The target is a ricin B lectin domain-containing protein from Streptomyces.

Target sequence: MRKNTRSRRVVTASTALLAGGVMLLPSPASARAVTADNAAPQISGGSFQIRNLQTGKCATLAGGRSTENNVELLQFSCDTDPSRRWRVTNWDGTSYQLVNVQTRKCATVAGGRSTENNVNLVQFTCDNDPSRRWRVTNWNGNSYQLVNVQTGKCATVAGGRSTENNIRLVQFTCDTDASRRWTLRLAGTASG

Starting minibinder sequence: MTKKEFIDYLLQRLHLFLVASDINLKDVKITVIENAEPQEDDDETVVYINVDDTVIKVESPPENKKLLLKFKKSIADEIEEFEESQ

The predicted pose of the binder on its target:
């Protein structure tokens, strides 16, 4: 349980008016606009655990260290290992790449083209192929679907239910099942 | 984590939410206000995300307000944890 927050209704005091002479004002508010479009802030050192909503496990790479192409993505306990961490980055106006912190490779669909269910997700060199790209979409209050740009399929856990480590991640039809959904949580900086 | 880093993180979370909710980004205006008192969500076109003396003001059409409030709720625990770590 969190400590008591100060939940205090404060009338915004933009009415602290100058009334001549020396004014005792609080530090003035300052404002900056943030563009909402196409500004993909590069969160240098920022990364996310990508946690399955159904199983509570994190997307990672088999073995956690190999930089070879076509190493499988698996689910695994959400610990502090860098292979559990992903940069959601390289926004192009519609999609992101998911880049593993340990290996610097992109999540993709094996072979890059098949639209069949249960095709494995693997890591691969981050190039401009659309299978390296994912739409983060269909937010429902706490989670997202991750939809492959090339195949239109959702990232999910094979079978959709097992909470064991080392279950393969695959693509599957984007339906309402909780295993098609993922939470993205900040998982430390590059310095941490 | 610095407050600037945390605000940048929340702005990224907000961007992911807007995109994932199919909200037209051109309809949304985001303003970061420093040295401000916390604000209440009284207006149908505005949601305020309050972090200590920083306010993220999100202006959008009224049809988005329920969804924006749901997003605000989804980050509330993270904000409280950050504030307690100060």
């Amino acid at each position: 349980m969190r400590k008591n927050t100060r939940s205090r209704r404060v009338v915004t005091a933009s009415t602290a008016l100058l009334a001549g002479g020396v004014m005792l004002l609080p530090s003035p508010a300052s404002a900056r606009a943030v563009t909402a479009d196409n500004a993909a802030p590069q969160i240098s050192g920022g990364s996310f655990q990508i946690r399955n909503l159904q199983t509570g496990k994190c997307a990672t790479l088999a073995g956690g260290r190999s930089t070879e192409n076509n190493v499988e993505l698996l689910q695994f306990s959400c610990d502090t290992d860098p292979s559990r961490r992903w940069r959601v980055t390289n926004w192009d106006g519609t999609s992101y790449q998911l880049v593993n912190v340990q290996t610097r490779k992109c999540a993709t669909v094996a072979g890059g083209r098949s639209t069949e269910n249960n095709v494995n997700l693997v890591q691969f060199t981050c190039d401009n192929d659309p299978s390296r790209r994912w739409r983060v979409t269909n937010w429902n209050g706490n989670s997202y679907q991750l939809v492959n740009v090339q195949t239109g399929k959702c990232a999910t856990v094979a079978g959709g239910r097992s909470t064991e480590n080392n279950i393969r991640l695959v693509q599957f039809t984007c339906d309402t099942d909780a295993s098609r959904r993922w939470t993205l949580r900040l998982a430390g900086t590059a310095s941490g | 984590m610095t407050k600037k880093e945390f605000i940048d993180y929340l702005l990224q979370r907000l961007h992911l939410f807007l995109v994932a909710s199919d909200i037209n980004l051109k309809d949304v205006k985001i303003t970061v206000i420093e040295n401000a008192e916390p604000q209440e969500d009284d207006d149908e076109t505005v949601v305020y995300i309050n972090v200590d003396d920083t306010v993220i003001k999100v202006e959008s059409p009224p049809e988005n307000k329920k969804l924006l409030l749901k997003f605000k709720k989804s980050i509330a625990d993270e904000i409280e944890e950050f504030e307690e770590s100060q």

Every structure and binding outcome described here is a computational prediction, not a measurement.

Step 1 makes the swap A20I in the starting design, which serves as the template. Binder A20, in helix 1, nestles against target V136, T137, W139 and Y144, and its backbone hydrogen-bonds to that of N138 and W139. The binder bearing A20I is predicted to underperform the template. It cannot be placed reliably on the target, probably because isoleucine is too bulky for so close an approach.

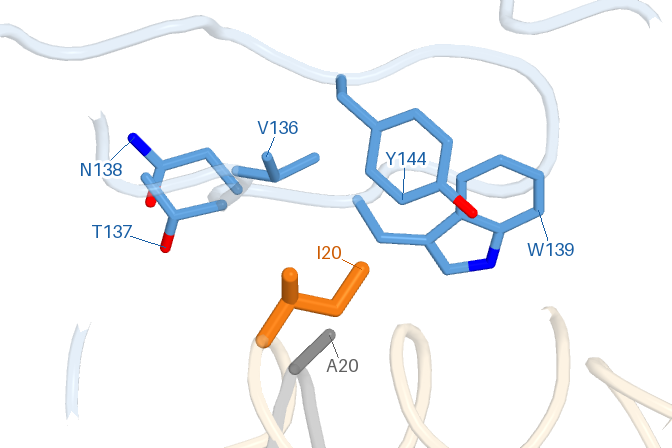
A20I beside target V136, T137, N138, W139 and Y144, with the old side chain gray, the new one orange and target residues blue. Throughout, dashed lines are the polar contacts of just the one model drawn; a bond that most other predictions lack is treated as absent in the text.

Step 2 tries F17Y/E40K/E78D. Binder F17, in helix 1, rests on target W139, while loop residue E40 and helix 2 residue E78 have no lasting partner. These swaps are expected to render the binder less potent than the template. No dependable binding mode emerges, so the contacts cannot show which swap is responsible.

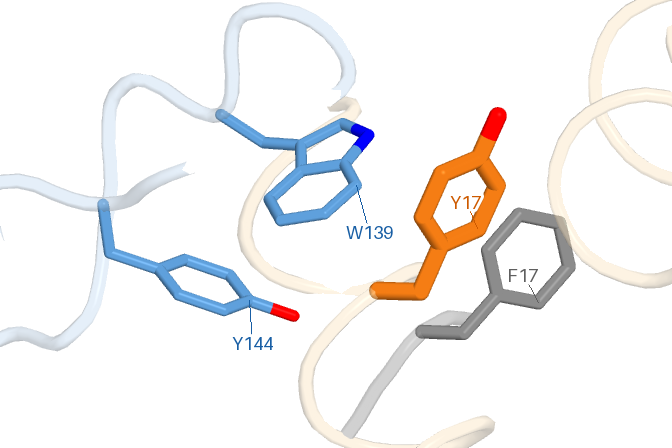
F17Y with target W139 and Y144.

Step 3 places Q39M in a binder loop, at a position that does not consistently meet the target. With Q39M included, the binder is predicted to track the template closely, and the swap is not kept. Methionine finds no stable partner either, which likely explains the indifference.

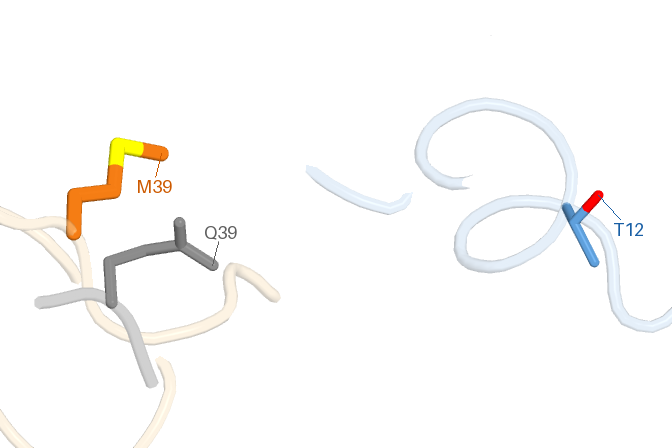
Q39M with target T12.

Step 4 combines H15F/A20E/I33A. In helix 1, binder H15 lies against target W91 and hydrogen-bonds to Y96, and binder A20 sits by target V136 and Y144. Binder I33, in strand 1, grazes target A29 to A31. If these swaps are made, computed binding is worse, with no trustworthy pose. Crowding a charge into position 20 and losing the histidine's hydrogen bond are both plausible causes.

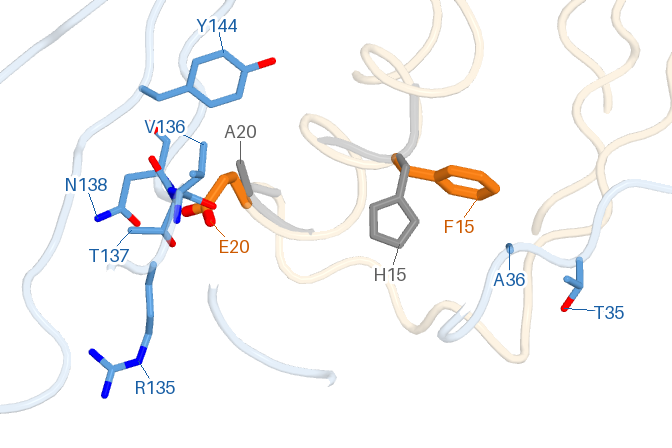
A20E and H15F, overlaid on the template's pose, with target T35, A36, R135, V136, T137, N138 and Y144.

Step 5 introduces L25W where a binder loop meets target A36 and D37. The binder bearing L25W is predicted to perform like the template, which stays. Tryptophan lies along target N38, A39 and A40, and the pose moves: the backbones of binder I30 and V32 pair with target A36 and V34, while binder L67 and K70 leave target W139. The gains and losses may cancel.

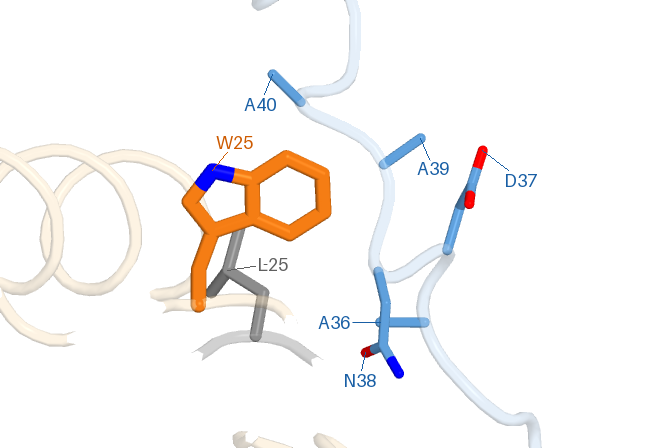
L25W with target A36 through A40.

Step 6 tries L25I, again replacing the leucine that touches target A36 and D37. The swap is expected to leave the binder about as potent as the template and is not adopted. Isoleucine only brushes target N38, suggesting that the leucine's contacts contribute little in this design.

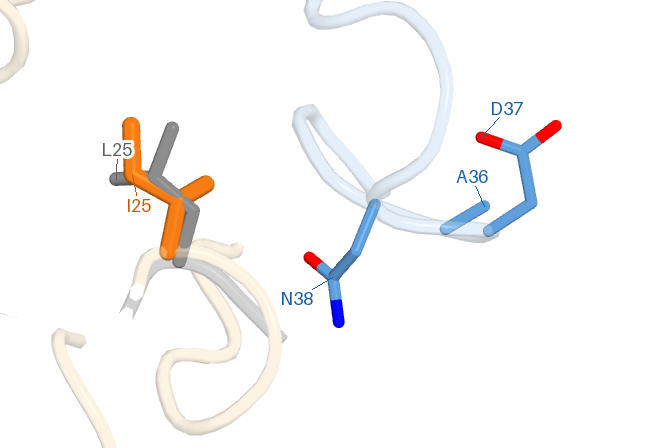
L25I with target A36, D37 and N38.

Step 7 makes A20G/D42I/A76S. Binder A20 fits against target V136, T137, W139 and Y144, whereas binder D42 (loop) and A76 (helix 2) make no regular contact. With all three included, the binder is modelled to track the template, which is retained. Glycine gives up the alanine's packing but keeps the backbone bonds to target N138 and W139, and the backbone of binder F17 gains a hydrogen bond to target Y144, perhaps in compensation.

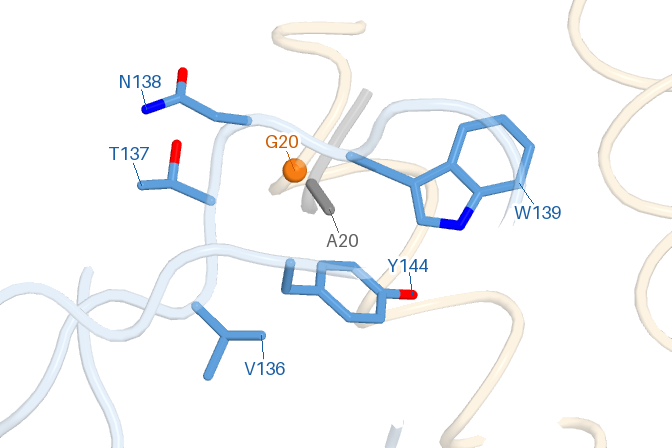
A20G, from the triple swap, with target V136, T137, N138, W139 and Y144.

Step 8 makes A20G alone, removing the methyl group from that same target patch. If this swap is made, the binder is predicted to bind about equally well, so the template is unchanged. The contact changes of step 7 recur. Since glycine is tolerated and isoleucine is not, close backbone approach appears to matter more here than side-chain packing.

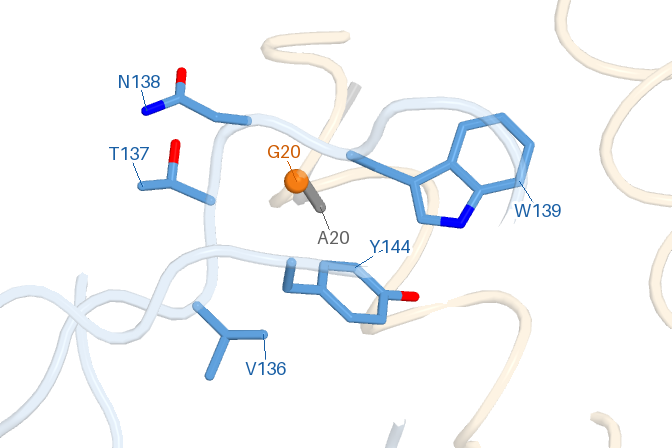
A20G alone, with target V136, T137, N138, W139 and Y144.

Step 9 introduces L16I in helix 1, where the leucine contacts target Y96, V136 and Y144. The binder bearing L16I is predicted to outperform the template and takes its place. Isoleucine keeps those partners and also reaches target F48, V88 and L184. The two side chains are the same size, so branching nearer the backbone probably suits the shape of this hydrophobic pocket.

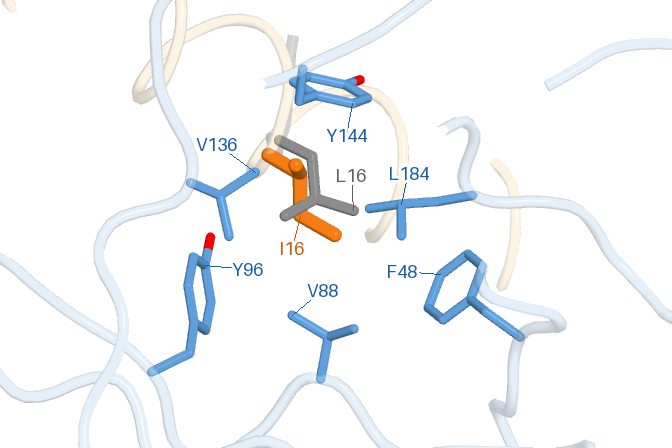
L16I with target F48, V88, Y96, V136, Y144 and L184.

Step 10 makes Q12N, one helical turn away. Binder Q12 touches target I43 and F48 and hydrogen-bonds to the backbone of V88. The swap is expected to render the binder more potent, and it joins the template. Asparagine retains only the F48 contact, but the pose adjusts. Binder H15 settles against target Y96, and binder L25 meets target W91 and N38, while binder I30 loses its backbone pairing with target V34. The shorter amide may let the helix seat better, although its own contacts do not explain the gain.

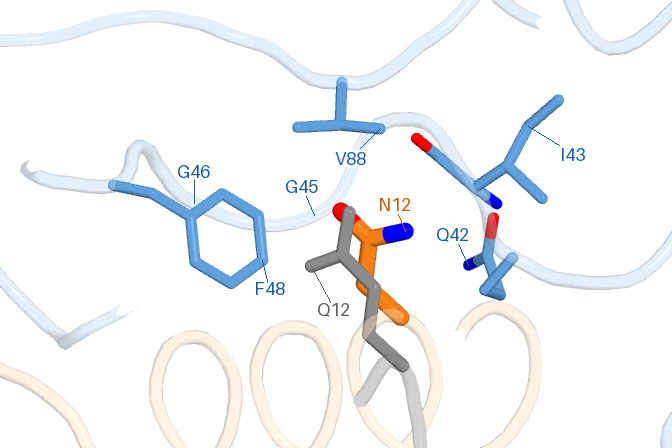
Q12N with target Q42, I43, G45, G46, F48 and V88.

Step 11 combines D8G/Y9F/E83A. In helix 1, binder D8 skims target Q42 and G45, and binder Y9 lies on target F48 and L186, hydrogen-bonding to the L186 backbone. Binder E83, in helix 2, has no regular partner. With these swaps included, the binder is predicted to underperform the template. In a shifted pose, phenylalanine keeps the ring contacts but lacks the hydrogen bond. That loss may matter, as may glycine's tendency to loosen a helix.

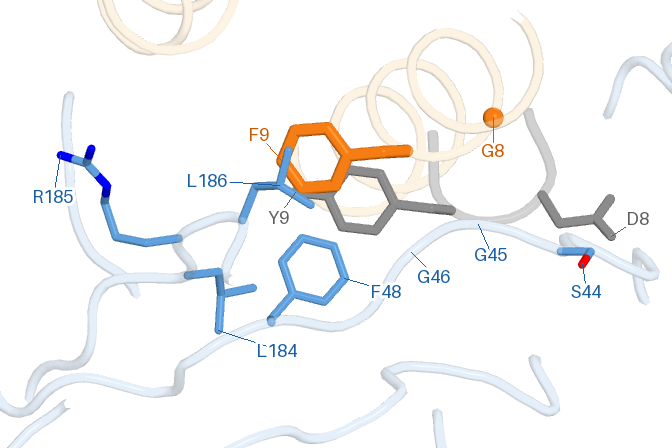
Y9F and D8G with target S44, G45, G46, F48, L184, R185 and L186.

Step 12 tries I7D/S21T/D52N. Binder S21, in helix 1, makes glancing contact with target W139, while binder I7 (helix 1) and D52 (loop) make none that persists. If these swaps are made, the binder is predicted to bind far better, and all three enter the template. Threonine now rests against W139, plausibly through its added methyl group, and the other two positions remain unengaged. As the pose shifts, binder N12 hydrogen-bonds to the backbone of target G46 and V88, while bonds to target A36 and N38 lapse. T21 offers the most direct explanation, but no swap can be credited alone.

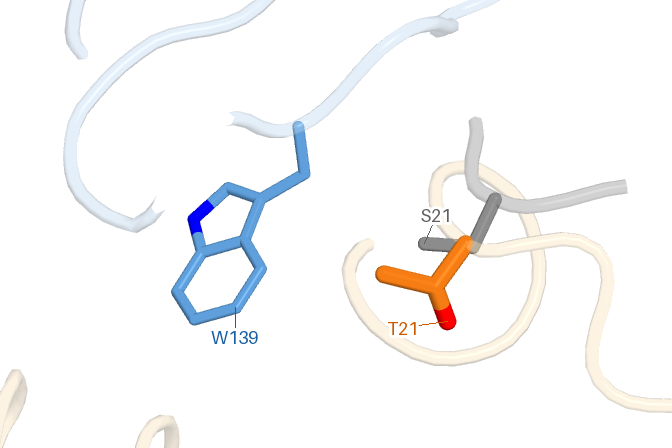
S21T with target W139.

Step 13 makes Y9R. Binder Y9 now contacts target F48, R185 and L186 and still bonds to the L186 backbone. The binder bearing Y9R is predicted to underperform the template by a wide margin. Arginine stays on L186 but leaves F48, bonding to target S47 and the G45 backbone and approaching target R85. Charge repulsion and the missing aromatic ring probably outweigh the new bonds.

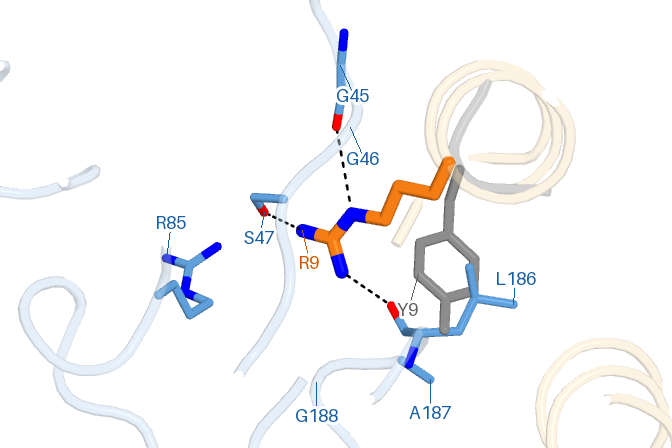
Y9R with target G45, G46, S47, R85, L186, A187 and G188.

Step 14 combines D8Y/F17W/I33T. Binder D8 sits against target G45, binder F17 against target W139, and binder I33 lightly on target S30 and A31. The swaps are expected to render the binder far less potent than the template. Tryptophan keeps W139 and threonine meets A31, but tyrosine leaves G45 and merely grazes target R32. Binder N12 also loses its bond to target G46, and binder H15 its contact with target I43. Helix 1 may be seated less well, though the responsible swap is unclear.

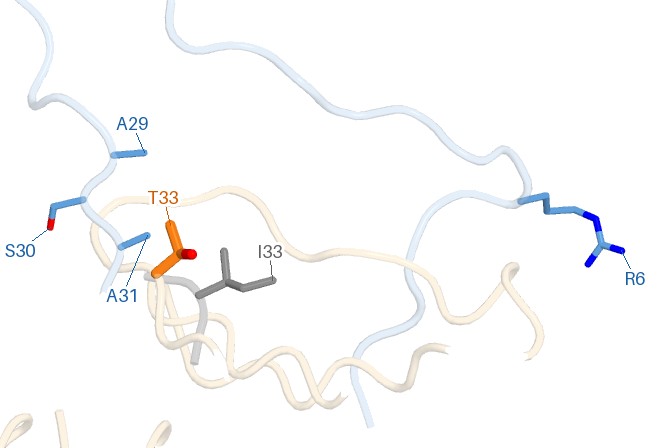
I33T with target R6, A29, S30 and A31.

Step 15 makes L11F/A20H/D77S. In helix 1, binder L11 touches target V34 and Q42, and binder A20 touches target V136, T137 and Y144. In helix 2, binder D77 forms a salt bridge with target R185 and a hydrogen bond with S191. With these swaps included, the binder is predicted to fall far behind the template. Its placement is uncertain. Histidine may overfill position 20, as inferred for isoleucine, but the other swaps could contribute.

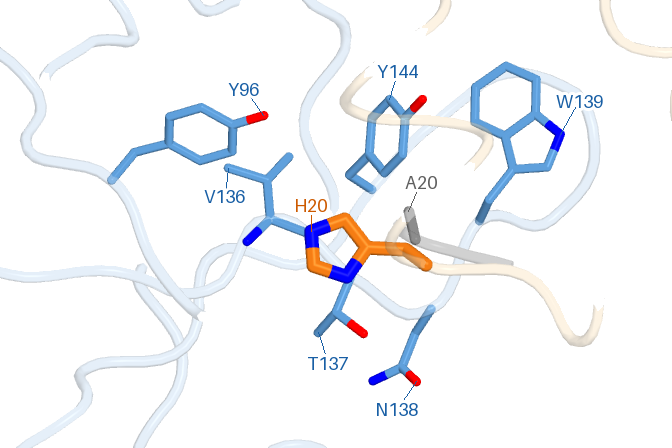
A20H with target Y96, V136, T137, N138, W139 and Y144.

Step 16 introduces D77A alone, replacing the aspartate that engages target R185 and S191. If this swap is made, computed binding is worse than the template's. Alanine holds neither partner, and binder N12 loses its bond to target G46. The carboxylate's pairing with the arginine therefore appears useful.

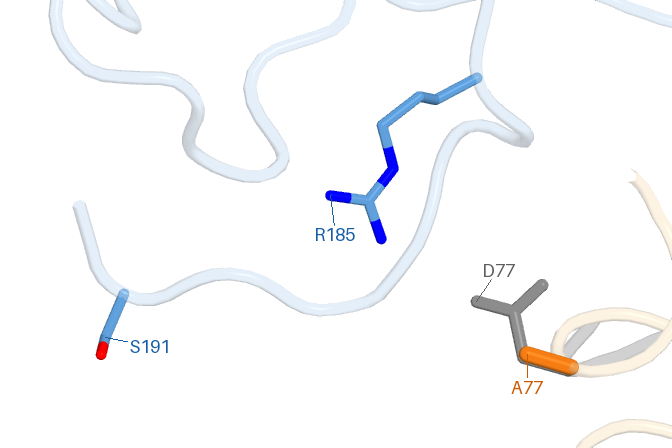
D77A with target R185 and S191.

Step 17 tries D8Q, at the helix 1 aspartate that lies against target G45. The binder bearing D8Q is predicted to underperform the template greatly. Glutamine only skims target Q42 and S44, binder N12 loses its bonds to target G46 and V88, and binder I30 and V32 pair with target A36 and V34. The short, acidic aspartate may help position the helix against this target loop, consistent with the setbacks of the variants carrying glycine or tyrosine here.

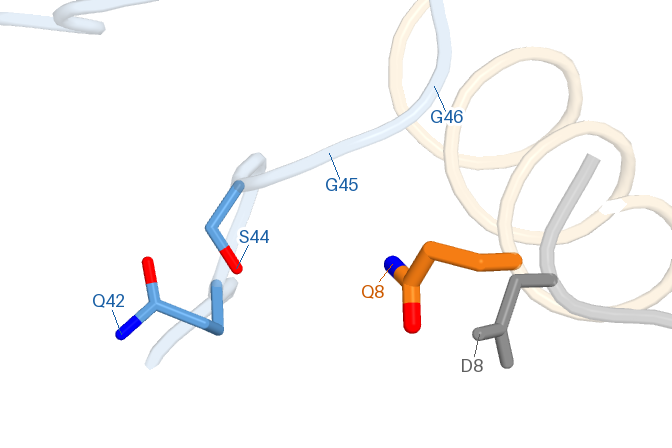
D8Q with target Q42, S44, G45 and G46.

The best design overall is the template from step 12. It carries I7D/Q12N/L16I/S21T/D52N, has a confidently modelled interface and is predicted to bind far better than the start.

Final sequence: MTKKEFDDYLLNRLHIFLVATDINLKDVKITVIENAEPQEDDDETVVYINVNDTVIKVESPPENKKLLLKFKKSIADEIEEFEESQ

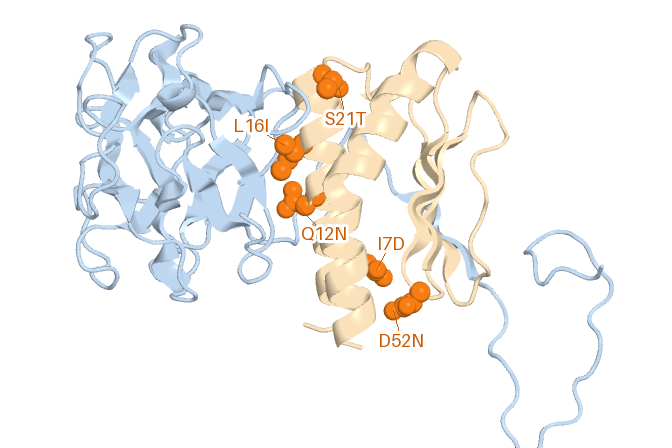
The final complex, with the target pale blue, the binder pale orange and side chains that differ from the start as orange spheres.

The predictions favor a binder whose first helix fits closely along the target's hydrophobic surface. Binder position 16 does better with isoleucine than leucine in the pocket formed by target F48, V88, Y96, V136, Y144 and L184. Binder position 20 suits alanine or glycine, small enough for backbone pairing with target N138. Short polar residues are favored at binder positions 8 and 12: aspartate beside target G45, and asparagine bonding to the backbone of target I43, G46 and V88. At binder position 9, tyrosine supplies both a ring for target F48 and a hydroxyl for the backbone of target L186.

Around this core, the favored model sets binder H15 and V19 against target W91, and binder F17 and T21 against target W139, although the benefit of T21 is inseparable from I7D/D52N. Binder I30, V32 and E34 pair through their backbones with target V34, R32 and S30. In helix 2, an acid at binder position 77 is preferred, joining binder E78 opposite target R185. Binder loop positions 25 and 39 tolerate the swaps tried. The predictions argue against bulk at binder position 20, arginine at 9, removal of the acid at 8 or 77, and changes that pull binder N12 away from the target backbone.